Substitutions in a nanobody directed against pqrA

A lone glutamate, set in a helix among aromatic and basic side chains, distinguished the site studied on the bacterial regulatory protein pqrA. All structures and binding outcomes described here were computed, and none was measured.

Target sequence: MKNEIVDVIVDWIECHIEEGLNIEAVAAKSGYSKWHLQRAFKAQKGITLATFIRGRRLEQAAQSLVSSTKSIMAISMDLGFSSQQCFQRVFKKHFHITPRDYRIRHRQFH

Starting nanobody sequence: EVQLLESGGGEVQPGGSLRLSCAASGFDFEFYYMSWYRQAPGKQREWVSTIFSGGFAFYAESVKGRFTISRDNAKNTLYLQMSSLRAEDTAVYYCAAVQIGKLRRGIYDEDDMQYWGQGTLVTVKP

Structure prediction before any mutation:
Amino acid sequence: MKNEIVDVIVDWIECHIEEGLNIEAVAAKSGYSKWHLQRAFKAQKGITLATFIRGRRLEQAAQSLVSSTKSIMAISMDLGFSSQQCFQRVFKKHFHITPRDYRIRHRQFH
Amino acid sequence: EVQLLESGGGEVQPGGSLRLSCAASGFDFEFYYMSWYRQAPGKQREWVSTIFSGGFAFYAESVKGRFTISRDNAKNTLYLQMSSLRAEDTAVYYCAAVQIGKLRRGIYDEDDMQYWGQGTLVTVKP
């Protein structure tokens, strides 16, 4: 069964990903409790809401690393990571390369 | 059921161009990273390019500047525009997909891909 609120939330996430989005903000937009939103999202999309948001944040970080000269600290703060060290650990786990090395290898802006 | 259907392969002269397409069905296309891989005769399959659901793209060093990956989420279609083709680009080209959040080893690792097309042959004449 397709849940329209999940589709609305996906569209809202796409429009707000650069604003340091968190699960509480998404739940507030949905009118659902955090628990109900997470269950509905996972049932329809097959991944947790937290996993999806984290993936979108890491995609944006990768784009910023390649297309700008922003410092790694600035990128991590802009995307709502709790620290640069946390950002670097999560990024490396996801992409198998540090943010710095990623920038060097994939730079499209010079 | 999930399907990835490549098309656009063929024979081309050195320096020529081709555009590959991959029509996807059976899954939420925008929730997936999409990749191109290729396998030359007698060689291991190698990563060519990956594009994120939001459109940001990465390339293997051997194709950077010559190939452009793109996607149309409204049409569930992945593309690879190939230019300045060389004999070394001769291979079967495969479309592949992995869902956001399902990566374990990274976007370059074929073992992370969940779905594969059957491939389209690109031949660059000597």

Residues were numbered sequentially along each chain, not by an antibody scheme. Each variant was made from the working design, the best nanobody at that point. Substituted residues belonged to the binder, and their contact partners to the target.

1. The binder was changed by Phe56→Met in CDR2, where the ring had rested on target Ala62, Gln63 and Val66. What followed for predicted binding was impairment. No reliable pose emerged, but in this setting a flexible chain may have replaced the ring poorly.

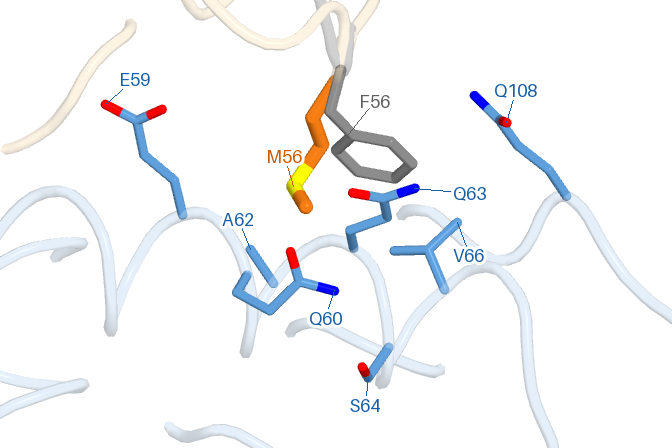
Phe56→Met on the earlier pose near target Ala62, Gln63 and Val66, with the old side chain gray, the new orange and target residues blue. Here and below, any dashes link polar atoms that lie close in one sampled model; the description keeps to bonds found in a majority of the models.

2. Tyr108→Ser shortened a CDR3 residue that had packed against and hydrogen-bonded to target His106. The variant looked like a step backward in the predictions. Its placement was uncertain, and serine was probably too short to preserve that packing.

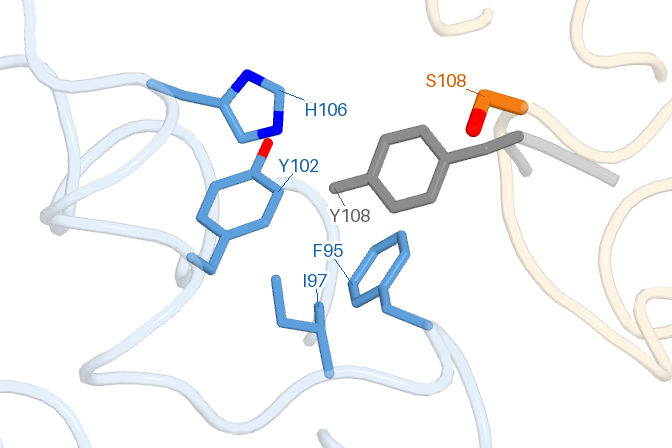
Tyr108→Ser near target Tyr102 and His106.

3. Phe31→Met/Phe52→Pro/Ser53→Arg altered CDR1 and CDR2. Phe31 had contacted target Val10, Phe41, Lys45 and Phe52; the binder's own Phe52 had met Glu59, Ala62 and Phe95; and Ser53 had hydrogen-bonded to Arg56 and Glu59. Modelled engagement waned, with no dependable pose. Lost aromatic packing was one plausible cause.

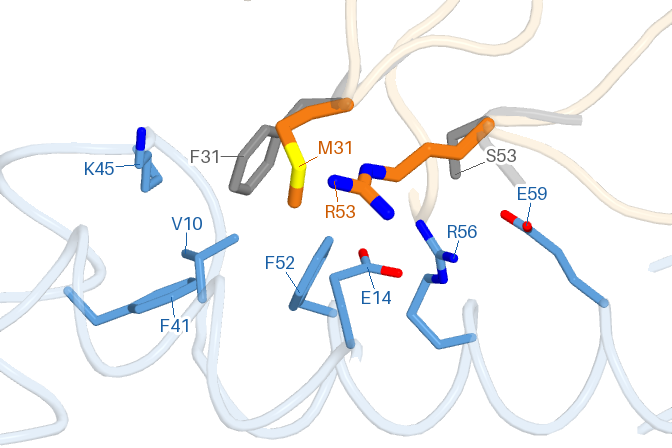
Phe31→Met and Ser53→Arg on the earlier pose, near target Phe41, Phe52 and Glu59.

4. Tyr59→Lys/Ile100→Pro/Gly101→Ala changed CDR2 and CDR3. Ile100 had leaned on target Phe52, while Tyr59 had grazed His106 and Gln108, and Gly101 Thr51. The predicted consequence was impaired binding. The complex was unresolved, though proline may have distorted CDR3.

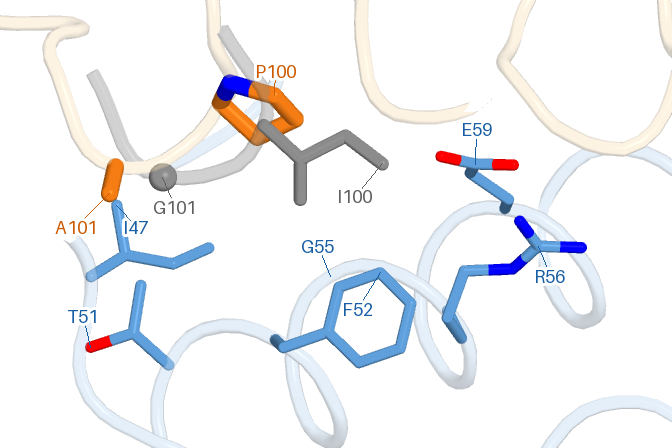
Ile100→Pro and Gly101→Ala on the earlier pose, near target Thr51 and Phe52.

5. Gly54→Asp/Phe56→Leu/Leu103→Ile replaced the ring on target Ala62, Gln63 and Val66, along with Gly54 (CDR2), which had brushed Arg56 and Glu59, and Leu103 (CDR3), which had brushed His94. The prediction looked like a setback. No trustworthy pose was available, but aspartate could have repelled target Glu59.

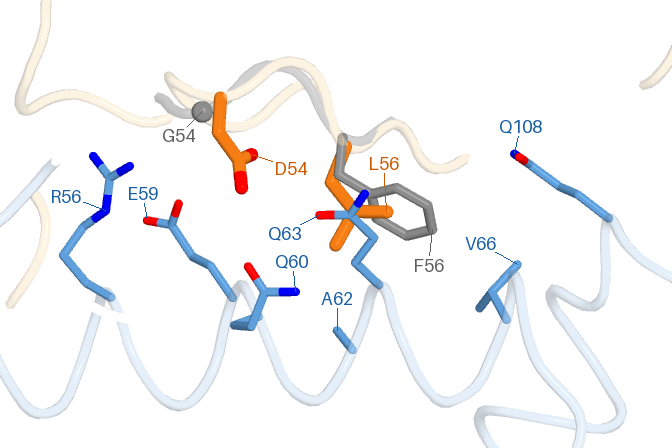
Phe56→Leu and Gly54→Asp on the earlier pose, near target Glu59 and Gln63.

6. Glu30→Arg/Phe56→Met/Phe58→Ile replaced a CDR1 glutamate that had scarcely reached target Val10, and CDR2 rings lying on Ala62, Gln63 and Val66 and on Tyr102 and His106, respectively. Predicted engagement intensified greatly, and this became the working design. Arg30 formed salt bridges with target Asp7 and Asp11 and lay against Val10, despite nearby Lys45. Met56 and Ile58 retained the rings' partners, with Met56 adding Tyr102. Charge complementarity seemed a likely contributor, although the combination could not establish this.

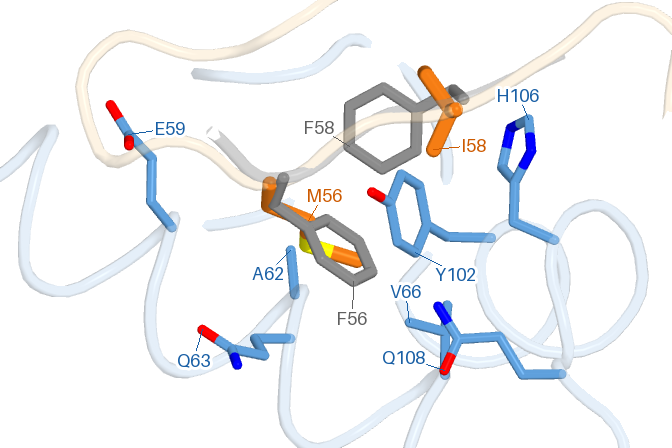
Phe56→Met and Phe58→Ile near target Gln63, Tyr102 and His106.

7. Arg30→Gly removed the side chain bridging to target Asp7 and Asp11. Severe impairment of computed binding followed. Gly30 merely skimmed target Arg56, and both salt bridges disappeared, supporting the inference that arginine mattered at this acidic patch.

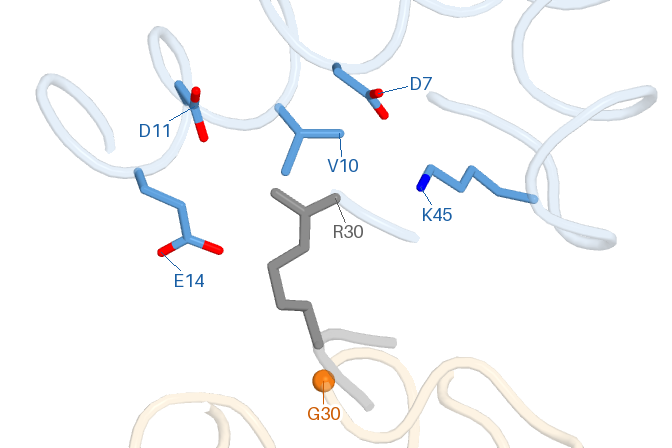
Arg30→Gly near target Asp7, Val10 and Asp11.

8. Gly101→Thr added a branched side chain where CDR3 had lightly touched target Thr51 and His94. As modelled, it looked like a large step backward. The binder could not be placed reliably, perhaps because the loop needed glycine's small size or flexibility.

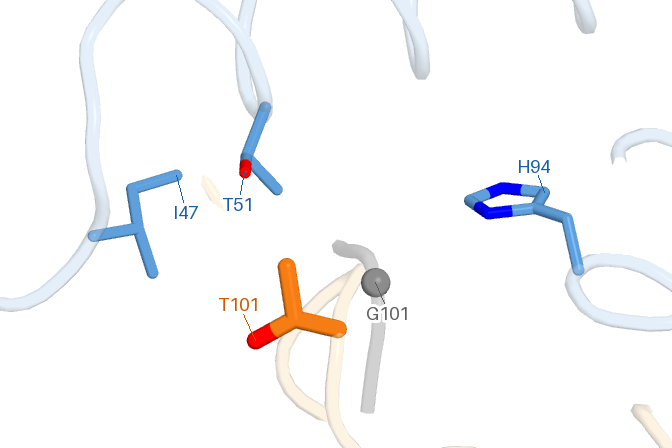
Gly101→Thr near target Ile47, Thr51 and His94.

9. Ile58→Val trimmed the CDR2 residue lying against target Tyr102 and His106. Predicted engagement persisted essentially unchanged, and the working design kept isoleucine. Valine contacted only His106, suggesting that this position's contact with Tyr102 was dispensable.

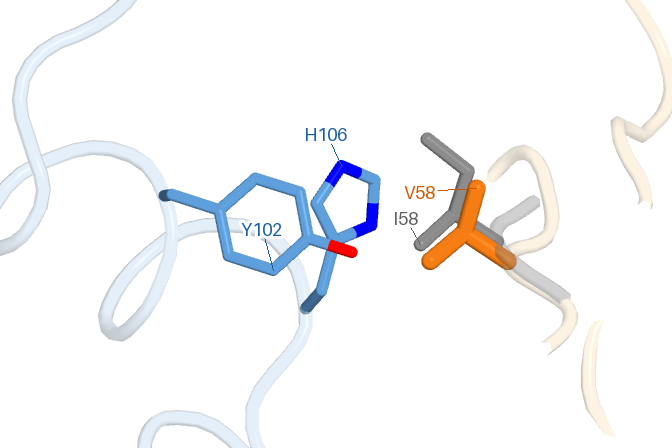
Ile58→Val near target Tyr102 and His106.

10. The binder was changed by Phe31→Tyr/Tyr59→Phe/Gly101→Tyr. Phe31 had nestled among target Val10, Phe41, Lys45, Ile47 and Phe52; Tyr59 had grazed His106, and Gly101 Thr51 and His94. Predicted binding was greatly impaired, and the pose was uncertain. A hydroxyl in a nonpolar pocket or bulk at position 101 could have been responsible.

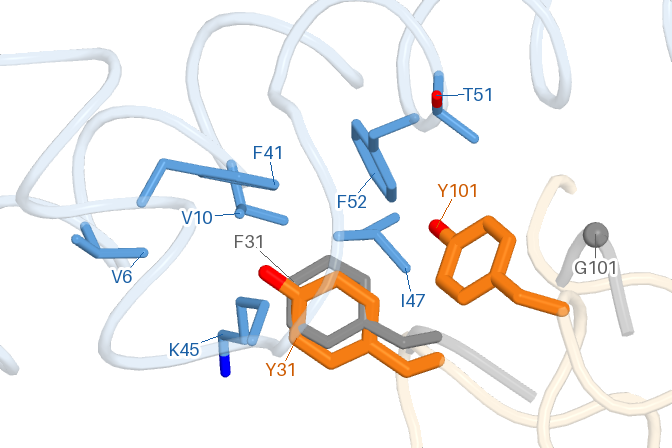
Phe31→Tyr and Gly101→Tyr near target Phe41, Ile47 and Thr51.

11. Tyr59→Leu replaced a CDR2 residue in marginal contact with target His106. It looked like an improvement in predicted binding and entered the working design. Leucine touched His106 just as faintly, so the contacts did not explain the gain.

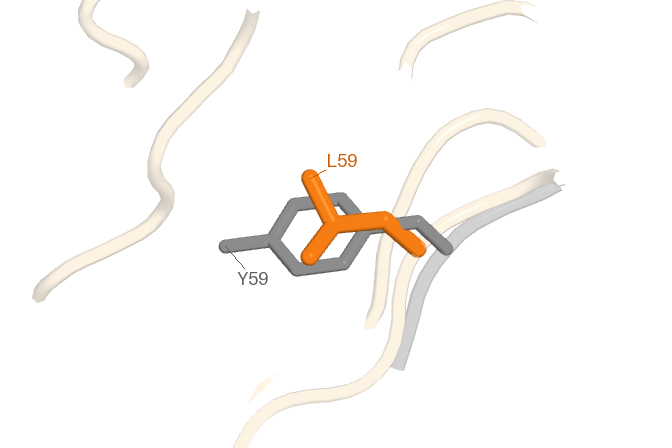
Tyr59→Leu, with no target residue close enough to be drawn.

12. Ile58→Leu moved the branch point of the side chain resting on target Tyr102 and His106. Computed engagement waned. Both partners remained, leaving the decline unexplained by contacts, although the tolerance of valine suggested a preference for branching near the backbone.

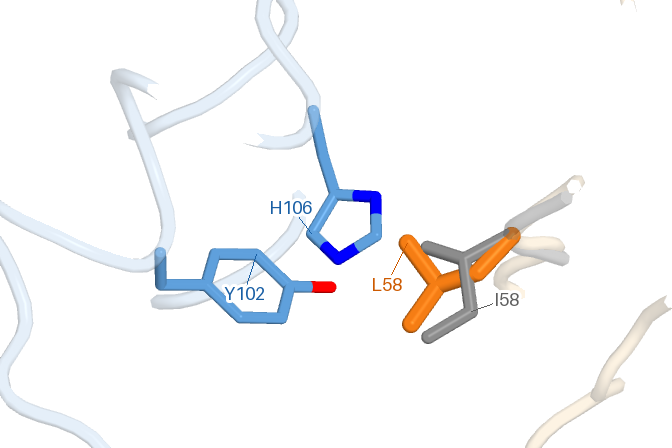
Ile58→Leu near target Tyr102 and His106.

13. Arg30→Ile/Tyr33→Phe/Gln99→Met removed polar groups from CDR1 and CDR3. Arg30 had paired with target Asp7 and Asp11; Tyr33 had hydrogen-bonded to Glu59 and His94 and touched Phe95; and Gln99 had bonded to the Lys45 backbone and touched Ile47. Severe impairment was predicted. No credible pose remained, plausibly because those polar interactions were forfeited together.

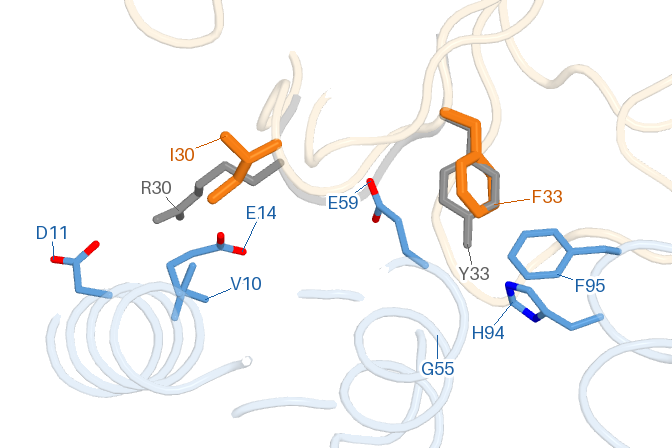
Arg30→Ile and Tyr33→Phe near target Asp11, Glu59 and His94.

14. Gly106→Lys enlarged a CDR3 residue that had skirted target Phe95 and His96 in the working design. The prediction looked like a major setback. The geometry was undetermined, but a long, charged chain may have crowded the loop.

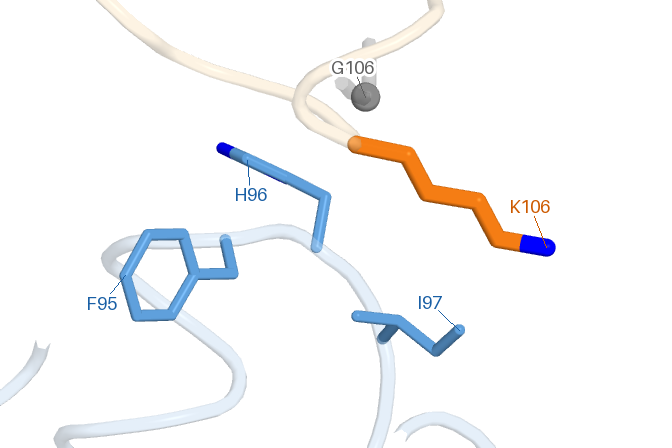
Gly106→Lys on the earlier pose, near target Phe95, His96 and Ile97.

15. Met56→Thr/Gln99→Tyr/Leu103→Asn altered CDR2 and CDR3. Met56 had contacted target Ala62 and Gln63, and Gln99 Lys45 and Ile47, while Leu103 had rested on Phe95 with its backbone bonded to His96. Modelled engagement waned. Thr56 hydrogen-bonded to target Glu59, and Tyr99 to the Lys45 and Gly46 backbones, but Asn103 held no stable contact and binder Tyr33 lost His94 and Phe95. Losses around target Phe95 may have outweighed the new bonds.

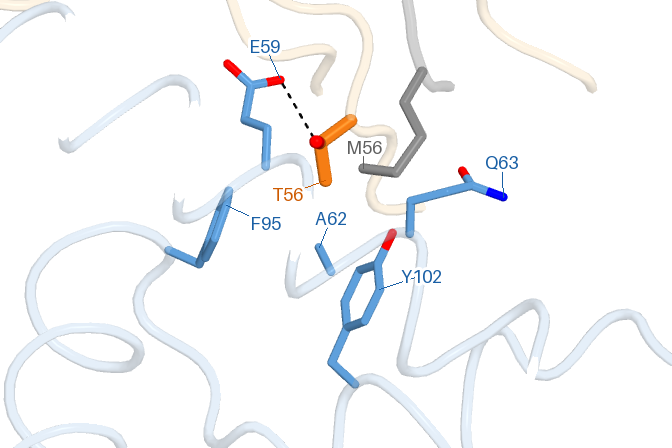
Met56→Thr near target Glu59, Phe95 and Tyr102.

16. Asp28→Asn neutralized a CDR1 residue that had formed a salt bridge with target Lys45 while lying near the like-charged Asp7. What followed for predicted binding was enhancement, and the substitution joined the working design. Asn28 hydrogen-bonded to the Lys45 backbone and binder Ile100 gained Ile47, although Arg30 lost its bridge to Asp7. Relief of repulsion may have outweighed the lost salt bridges.

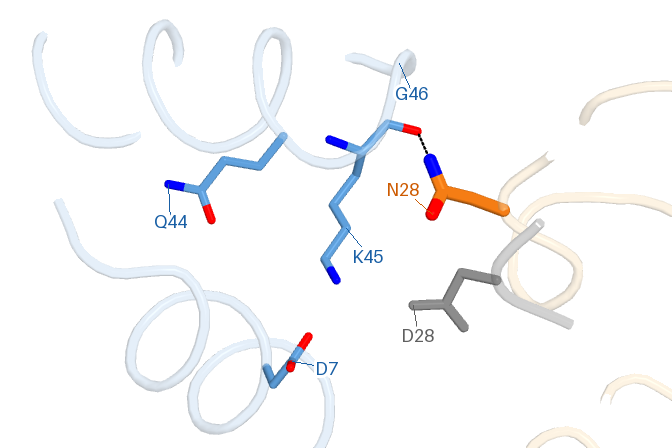
Asp28→Asn near target Asp7 and Lys45.

17. Asn28→Gly/Phe31→Asp/Gly106→Ala replaced the amide bonded to target Lys45, the ring in the pocket around Phe41, and the glycine beside Phe95 and His96. In the calculations this looked like a long step backward. No pose could be trusted, and a charge in the nonpolar pocket was a likely, though unisolated, cause.

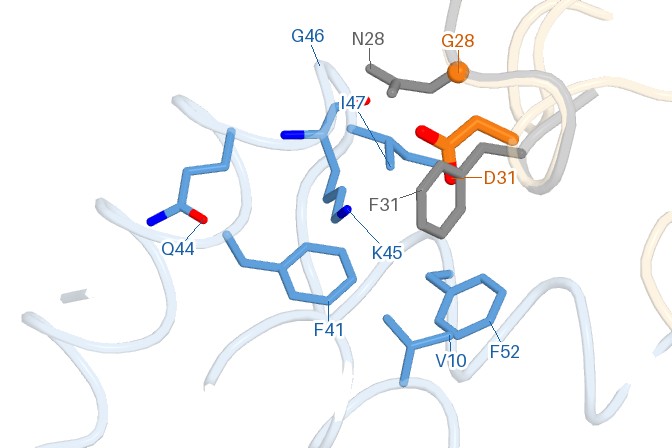
Phe31→Asp and Asn28→Gly on the earlier pose, near target Phe41, Lys45 and Phe52.

18. Gly54→Tyr/Met56→Ser/Ile58→Thr altered CDR2, where the Gly54 backbone had bonded to target Glu59, Met56 had touched Gln63, and Ile58 Tyr102 and His106. Predicted engagement waned. Tyr54 lay against target Arg56 and Glu59, Ser56 hydrogen-bonded to Glu59 and Gln63, and Thr58 retained both partners. However, binder Arg30 lost target Asp11, Phe31 lost Val10, and Ile100 lost Phe52, suggesting that local gains came at a cost elsewhere.

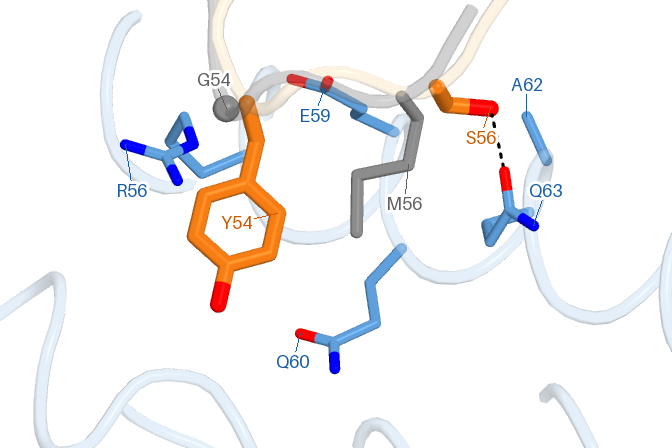
Met56→Ser and Gly54→Tyr near target Arg56, Glu59 and Gln63.

19. The binder was changed by Ser53→His/Arg104→Gln/Tyr108→Asp. The backbones of Ser53 (CDR2) and Arg104 (CDR3) had bonded to target Glu59 and His96, respectively, and Tyr108 had lain against Arg105 and His106, hydrogen-bonding to the latter. Computed binding was severely impaired. The arrangement was uncertain, but loss of the tyrosine ring may again have contributed.

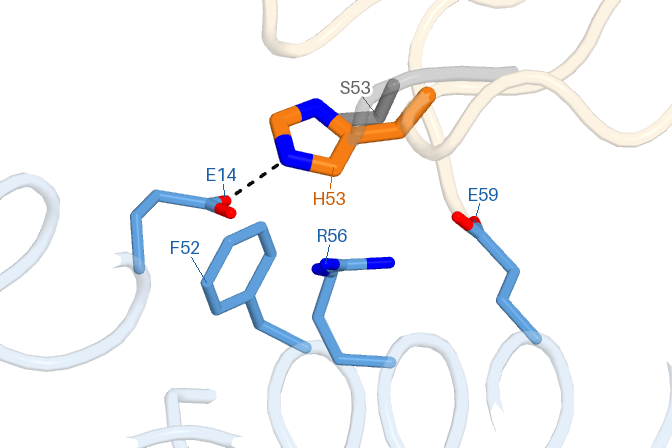
Ser53→His near target Arg56 and Glu59.

The best design overall was variant 16, which carried Asp28→Asn/Glu30→Arg/Phe56→Met/Phe58→Ile/Tyr59→Leu. Its interface was modelled with confidence, and it was predicted to bind far better than the starting nanobody.

Final sequence: EVQLLESGGGEVQPGGSLRLSCAASGFNFRFYYMSWYRQAPGKQREWVSTIFSGGMAILAESVKGRFTISRDNAKNTLYLQMSSLRAEDTAVYYCAAVQIGKLRRGIYDEDDMQYWGQGTLVTVKP

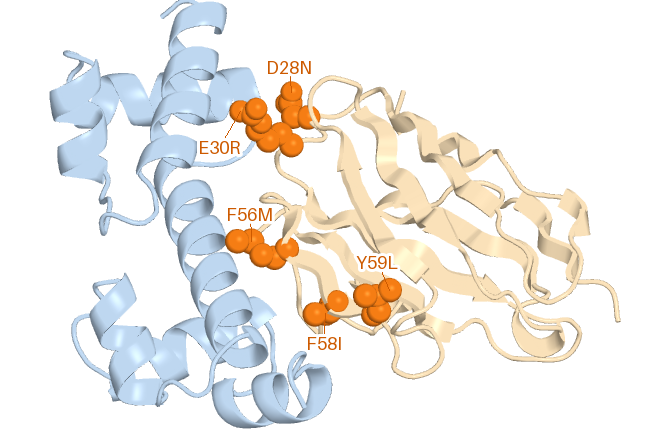
The final complex, with the target pale blue, the binder pale orange and side chains differing from the start as orange spheres.

In CDR1, the predictions favored arginine at position 30, facing target Asp11, and a neutral amide at 28, beside the Lys45 backbone. Binder Phe31 filled the largely nonpolar pocket around target Phe41, Ile47 and Phe52, and Tyr33 engaged His94 and Phe95, although neither was varied alone. In CDR2, the backbone at 53 and 54 held target Glu59, and isoleucine or valine at 58 suited His106. Leucine was favored over tyrosine at binder position 59 for no evident reason, whereas methionine at 56 was carried forward only in combination.

In CDR3, the favored design set Ile100 against target Ile47 and Phe52, Leu103 against Phe95, the loop backbone along His96, and Tyr108 against His106. The predictions argued against enlarging binder Gly101 or Gly106, removing Arg30 or the Tyr108 ring, placing leucine at 58, and gaining CDR2 hydrogen bonds at the expense of established CDR1 and CDR3 contacts.